A nanobody against an AsnC/Lrp ligand binding domain protein

The starting design was a nanobody that sat with all three CDRs against the strands and adjoining loops of its target, a transcription regulator AsnC/Lrp ligand binding domain-containing protein. All structures and effects on binding described here were computed, and none was measured at the bench.

Target sequence: MVHAFIMVKTGAGESEQLLGPIRELEAVTEAHIVAGAYDVIAEVDTDAVYEVLKTASTRIQGLDGVADTKTYISLDD

Starting nanobody: QLQLVESGGGLVQAGGSMRLSCAASRNIADFMNGWHRQAPGKQRELVAKIIFSYLRYADSVKGRFTISRDNTKNTVYLQMNSLKVEDTAVYYCAAYDSDSYEDYWGQGTQVTVSS

Here is the predicted structure of the unmutated complex.
Amino acid sequence: MVHAFIMVKTGAGESEQLLGPIRELEAVTEAHIVAGAYDVIAEVDTDAVYEVLKTASTRIQGLDGVADTKTYISLDD
Amino acid sequence: QLQLVESGGGLVQAGGSMRLSCAASRNIADFMNGWHRQAPGKQRELVAKIIFSYLRYADSVKGRFTISRDNTKNTVYLQMNSLKVEDTAVYYCAAYDSDSYEDYWGQGTQVTVSS
């Protein structure tokens, strides 16, 4: 099991309306509004690192209003 | 290469408090940082994580432990309050790089809680 955190940068005023679509993604277990350089954090659980990256680069980044993502992966040793 | 050095561990009575520090060899503002612990004969477990303003805690420590970070000192902290004997473990500082997906670990610091 891979646990990851995807920081999402949105367009101005778009973060709250993106919570629903982000939470609807199968791999996403939680999503929250955050302050600072990014606007939303998504927690994800997947079977493999590739699925985390696909969730960030394809599914989240593909949503209207998403400007960028940054992914943090906690791998088993 | 990133080096992490934990300090602040030691012996404390149950109900007491202790603060751990983790000094990083360079800027860590863009890293996810965490504290993990390993008790004898048990698997290493997450204690707390910090990513920018987002904080995550293990259920066993919520309300008692606080993770924080001072980016001007390249240092991550773990404030431990209301300590229990069950909190006895080696505590490890970790940093996770979003660019390389590599993790970095300190050497660990022993925390022993006596009743």
């Amino acid at each position: 099991m891979v646990h990851a955190f995807i920081m999402v940068k949105t367009g101005a005023g778009e973060s709250e309306q993106l919570l629903g679509p982000i939470r609807e993604l199968e791999a996403v277990t939680e999503a929250h509004i955050v302050a600072g350089a990014y606007d939303v954090i998504a927690e994800v659980d997947t079977d493999a690192v590739y699925e985390v990256l696909k969730t960030a680069s394809t599914r989240i980044q593909g949503l209207d209003g998403v400007a960028d993502t940054k992914t943090y992966i906690s791998l088993d040793d | 290469q990133l080096q992490l050095v934990e300090s602040g561990g030691g012996l404390v009575q149950a109900g007491g408090s202790m603060r751990l520090s983790c000094a990083a060899s360079r800027n860590i503002a863009d890293f996810m940082n965490g504290w993990h612990r390993q008790a004898p004969g048990k698997q290493r477990e997450l204690v707390a994580k910090i990513i920018f303003s987002y904080l995550r805690y293990a259920d066993s420590v919520k309300g008692r432990f606080t993770i924080s970070r001072d980016n001007t000192k390249n240092t991550v902290y773990l404030q431990m309050n209301s300590l229990k004997v069950e909190d006895t473990a080696v505590y490890y500082c970790a940093a996770y790089d979003s660019d390389s997906y590599e993790d970095y670990w300190g050497q660990g610091t022993q925390v022993t809680v006596s009743s």

Residues are numbered sequentially along each chain, without an antibody numbering scheme, and every substitution is in the binder. In CDR2, K49, I51, F52 and Y54 covered a largely hydrophobic target patch that included F5, M7, Y38 and I41. Binder Y54 also hydrogen-bonded to target E43, and binder R56 formed salt bridges with target E30 and E43. From CDR1, D30 and M32 met target Y72, while Y96, S98 and Y101 of CDR3 lay along the target strand from K70 to I73.

The first variant, F52I with Y54W, was predicted to impair binding. I52 kept target M7 and Y38 but no longer reached Y72. W54 still lay on target F5, V34 and I41, but lost H32 and the hydrogen bond to E43. Either loss could have mattered.

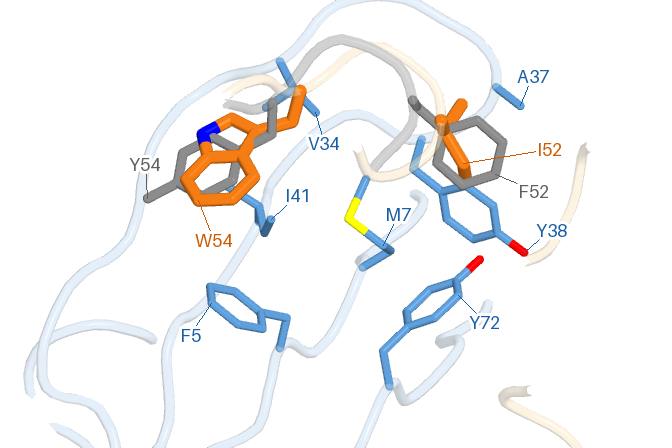
F52I and Y54W near target F5, M7, Y38 and I41, with old side chains gray, new ones orange and target residues blue. Here and below, any dashes link polar atoms that lie close in one sampled model; the text goes by what most predictions agree on, which may be fewer bonds.

Pairing I51L with F52W was predicted to impair binding severely. I51 had nestled among target F5, M7 and Y72, with binder F52 alongside, and the variant could not be placed reliably. A differently branched side chain next to a larger ring may have fitted this patch poorly.

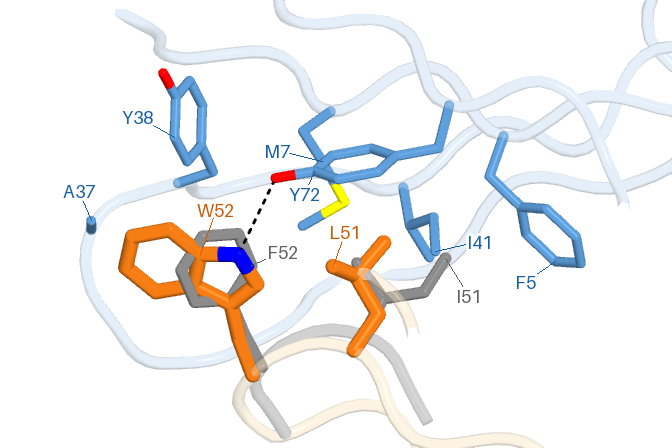
I51L and F52W beside target F5, M7, Y38 and Y72.

Y96F and S98P together were predicted to improve binding, and this variant became the incumbent, the design to build on and beat. Where Y96 had touched target I73, F96 contacted Y72, I73 and L75. P98 gave up a hydrogen bond to target K70 but stayed against K70 and Y72. Phenylalanine plausibly suited the nonpolar surface, and proline may have stiffened the loop, though their contributions were not separated.

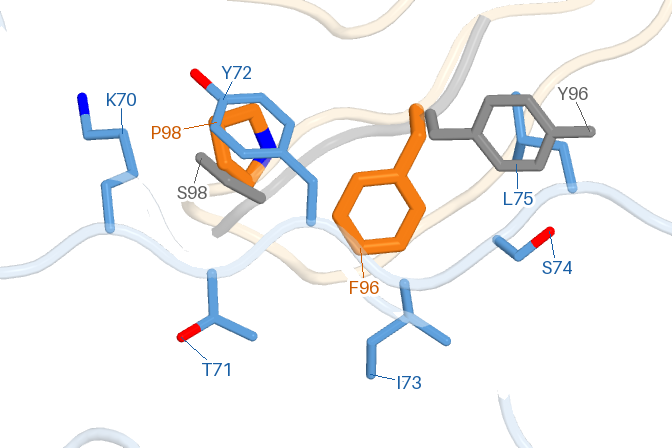
Y96F and S98P along target residues K70 to L75.

The combination of D30S, D99R and D103I was predicted to impair binding. S30 preserved the backbone hydrogen bond to target Y72 but lost the salt bridge that D30 made with target K70 in the incumbent. D99 had only grazed that lysine, R99 found no stable partner, and I103 kept the contact with target L75. Removing both acids near the lysine may have been the cost.

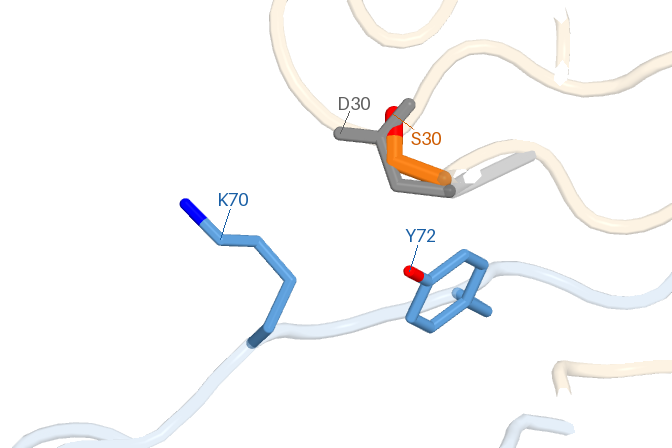
D30S next to target K70 and Y72.

K49F, Y54R and R56V were predicted to impair binding greatly, leaving no dependable pose. In the incumbent, K49 and Y54 rested on target F5, and Y54 and R56 both engaged target E43. The substitutions probably disturbed too much of this packing and polar pairing at once.

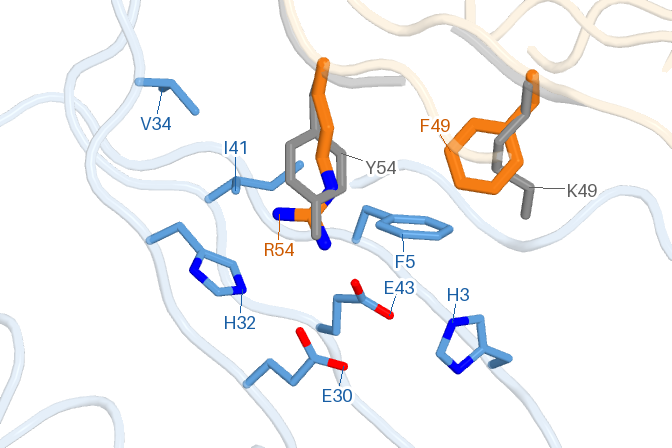
Y54R and K49F, overlaid on the incumbent's pose, near target F5, H32, I41 and E43.

With N33L and Y101M, predicted binding was essentially unchanged, and the incumbent stayed. Binder position 33 had no persistent target contact before or after. M101 held on to target I73 while losing L53, which suggested some tolerance for a nonaromatic hydrophobic residue there.

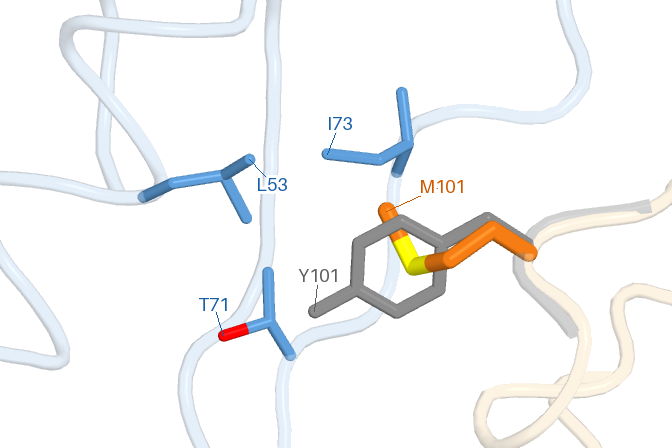
Y101M with target L53, T71 and I73.

A variant carrying F31L, R56E and F96Y was predicted to impair binding sharply. L31 was as peripheral as F31, and Y96 kept the same neighbours as F96. E56, however, replaced salt bridges to target E30 and E43 with a negative charge close to E43. Repulsion seemed the likeliest cause, although the restored hydroxyl at binder position 96 may have contributed. Elsewhere, target K70 switched partners from binder D30 to D99.

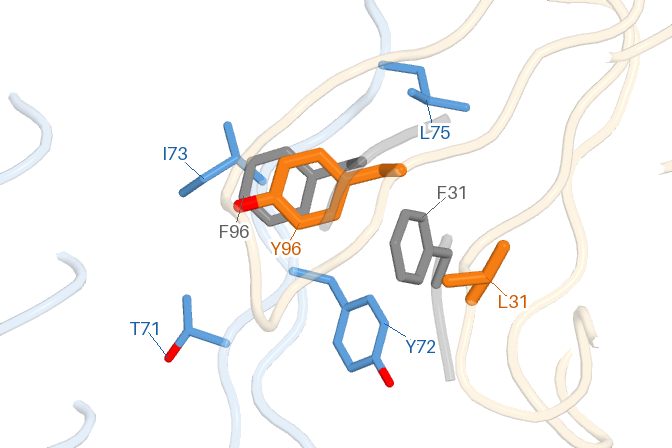
F96Y and F31L near target Y72, I73 and L75.

Y54L with P98E was also predicted to impair binding heavily, and no credible complex emerged. Leucine lacked the ring that had covered target F5, H32 and I41 and the hydroxyl that had bonded to E43. Glutamate removed the proline's backbone constraint beside target K70 and Y72. Either change could have unseated the binder.

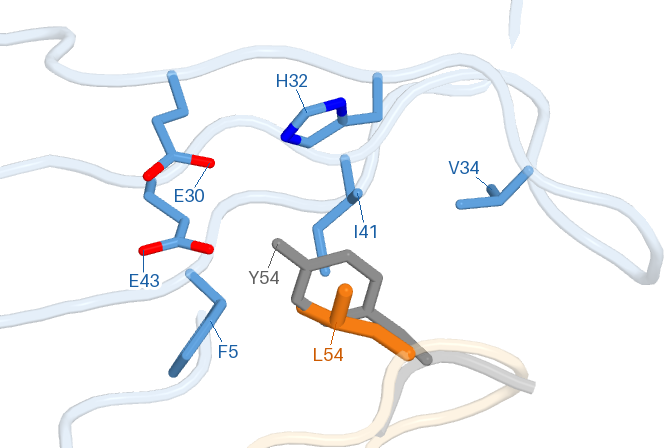
Y54L among target F5, H32, I41 and E43.

D30L, R56I and F96L were predicted to impair binding by a wide margin. The pose was too uncertain to read new contacts. The first two substitutions removed the charges that had paired with target K70, E30 and E43, and the third removed the ring on target Y72, I73 and L75. Aliphatic side chains apparently could not cover all these roles together.

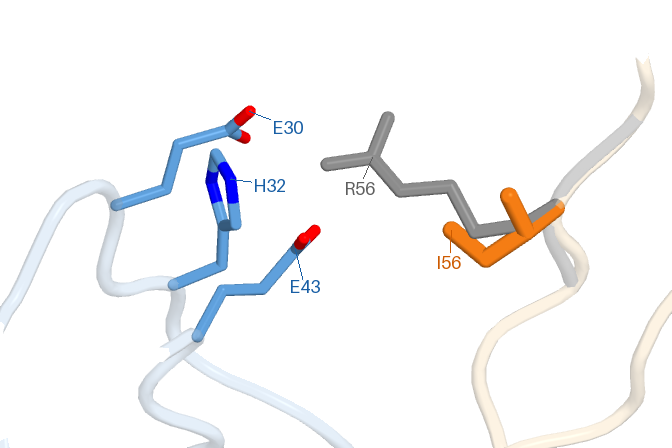
R56I, superposed on the incumbent's pose, beside target E30, H32 and E43.

D30K, R56K and D103E left predicted binding about level and were not kept. K56 maintained the salt bridges to target E30 and E43, and E103 stayed on target L75. K30 retained the backbone hydrogen bond to target Y72 but lost the bridge to K70, which binder D99 took over. That handover may explain why a charge reversal was tolerated here, whereas the earlier variant lacking both aspartates fared worse.

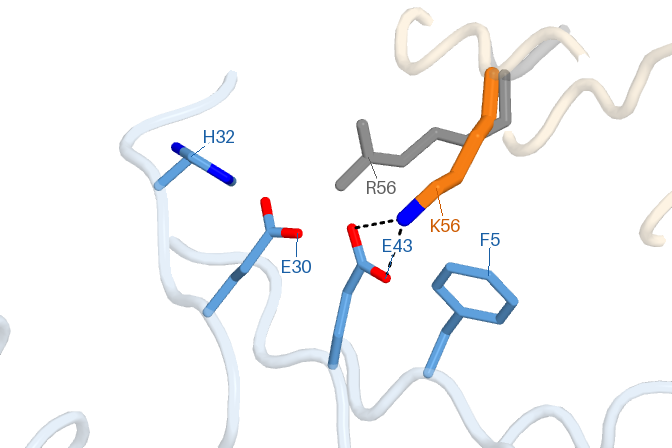
R56K near target F5, E30, H32 and E43.

F96M and Y101F were predicted to impair binding. M96 still touched target Y72 and I73 but lost L75, while F101 added target T71 to its contacts with L53 and I73. The reduced packing at binder position 96 looked the more likely liability.

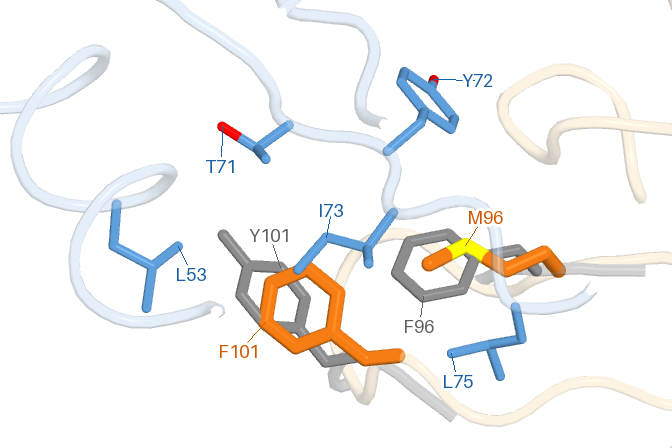
F96M and Y101F against target L53, T71, Y72, I73 and L75.

Y101F paired with D103A was predicted to improve binding, and both passed into the new incumbent. F101 again reached target L53, T71 and I73. A103 kept the contact with target L75, presumably suiting a leucine better than a carboxylate had. The result cast further suspicion on F96M in the preceding variant, without showing which of the present substitutions supplied the gain.

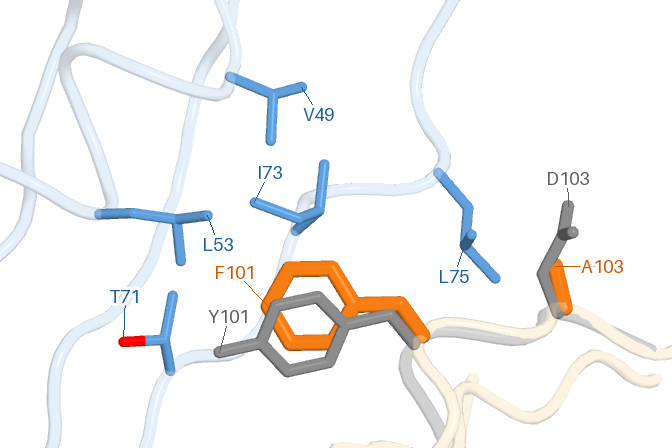
Y101F and D103A with target V49, L53, T71, I73 and L75.

M32S, S53N and P98M were predicted to impair binding severely, with no trustworthy placement of the nanobody. M32 had lain on target F5 and Y72, S53 had hydrogen-bonded to the backbone of target A35, and P98 had rested on target K70 and Y72. With a contact altered in every CDR, no single cause could be identified.

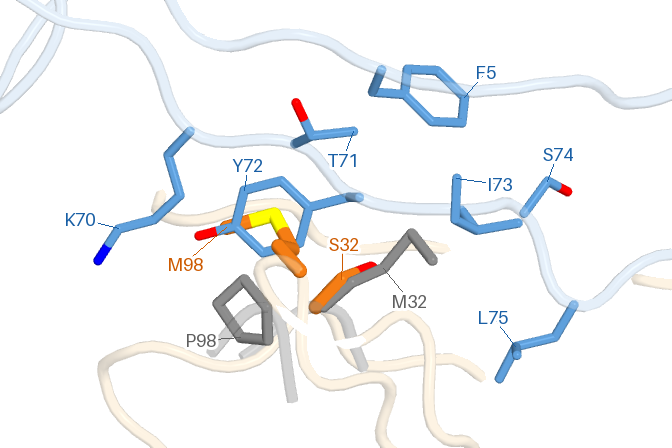
P98M and M32S, laid onto the incumbent's pose, near target F5, K70 and Y72.

F31D, N33L and R56Q were predicted to improve binding, and all three were carried forward. The contacts did not explain why. D31 only brushed target Y72, as F31 had, and L33 made no lasting contact. Q56 gave up the incumbent's salt bridge to target E43 for a glancing touch on F5. Meanwhile, binder M32 shifted from target F5 to S74, and binder Y54 lost target H32.

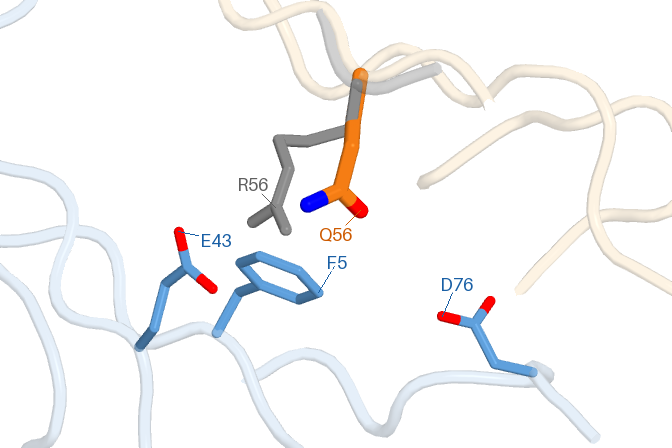
R56Q beside target F5, E43 and D76.

The set M32F, I51R and F52W was predicted to impair binding greatly and gave no reliable pose. Arginine brought a charge to the position that had contacted target F5, M7 and Y72, and the other substitutions added bulk nearby. As in the earlier variant that changed binder I51 and F52 together, this region seemed to demand a close fit.

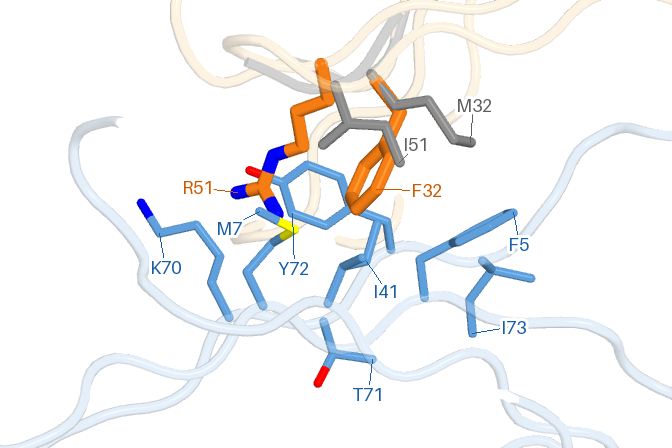
M32F and I51R, overlaid on the incumbent's pose, among target F5, M7, I41 and Y72.

Y54W with F96D was predicted to impair binding by a large margin. W54 contacted target F5, V34 and I41 but again lacked the hydrogen bond to E43. D96 scarcely reached target Y72, I73 and L75, a surface probably ill suited to a small charged group. Binder H36, L46 and K49 also lost interactions with target L75, D76 and S74, respectively, and new contacts from binder M32 and W105 evidently did not compensate.

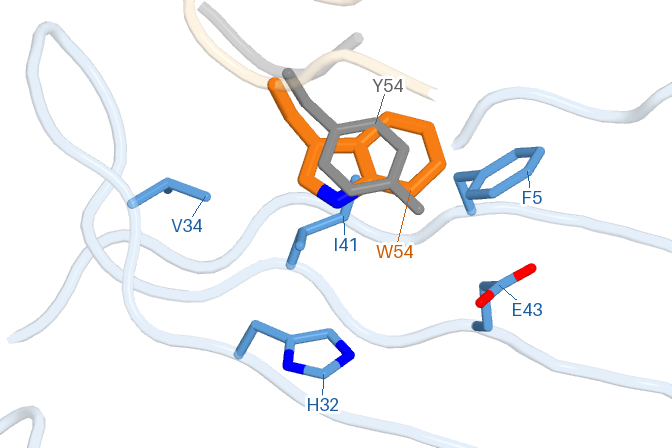
Y54W among target F5, H32, V34, I41 and E43.

The best design overall therefore carried F31D, N33L, R56Q, Y96F, S98P, Y101F and D103A. It was predicted to bind far better than the starting nanobody, with a confidently modelled interface in which framework residues H36 and W105 also touched target L75.

Final nanobody: QLQLVESGGGLVQAGGSMRLSCAASRNIADDMLGWHRQAPGKQRELVAKIIFSYLQYADSVKGRFTISRDNTKNTVYLQMNSLKVEDTAVYYCAAFDPDSFEAYWGQGTQVTVSS

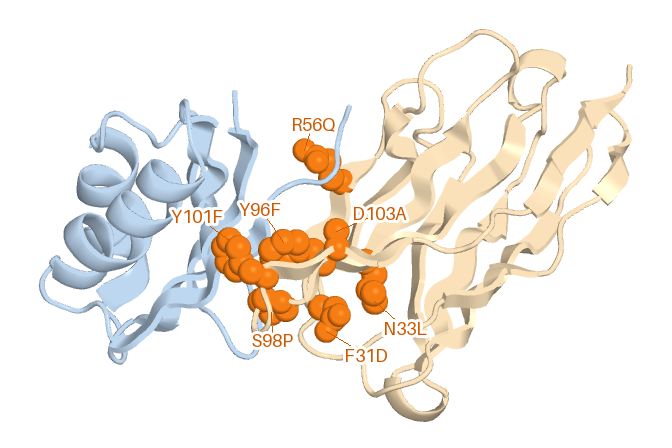
The whole final complex, with the target pale blue, the binder pale orange and side chains that differ from the start as orange spheres.

Taken together, the predictions favored a binder covering two largely hydrophobic areas. On the target patch of F5, M7, Y38 and I41, they favored keeping binder I51, F52 and Y54, the tyrosine offering both a ring and a hydrogen bond to target E43. Along target Y72, I73 and L75 and across to L53, they favored phenylalanines at binder positions 96 and 101, accompanied by P98 and a small, nonpolar A103. Around these, the best design retained binder M32 on target Y72, and hydrogen bonds from binder D30, K49 and S53 to target Y72, S74 and A35, respectively.

Charge requirements appeared looser. An acid within reach of target K70 seemed useful, whether at binder position 30 or 99, and position 56 accepted arginine, lysine or glutamine. Because substitutions always came in groups, these preferences remain inferences. With that caution, the predictions argued against an acid at binder position 56 or 96, giving up the ring at 96, tryptophan at 52 or 54, and arginine in place of I51 or Y54.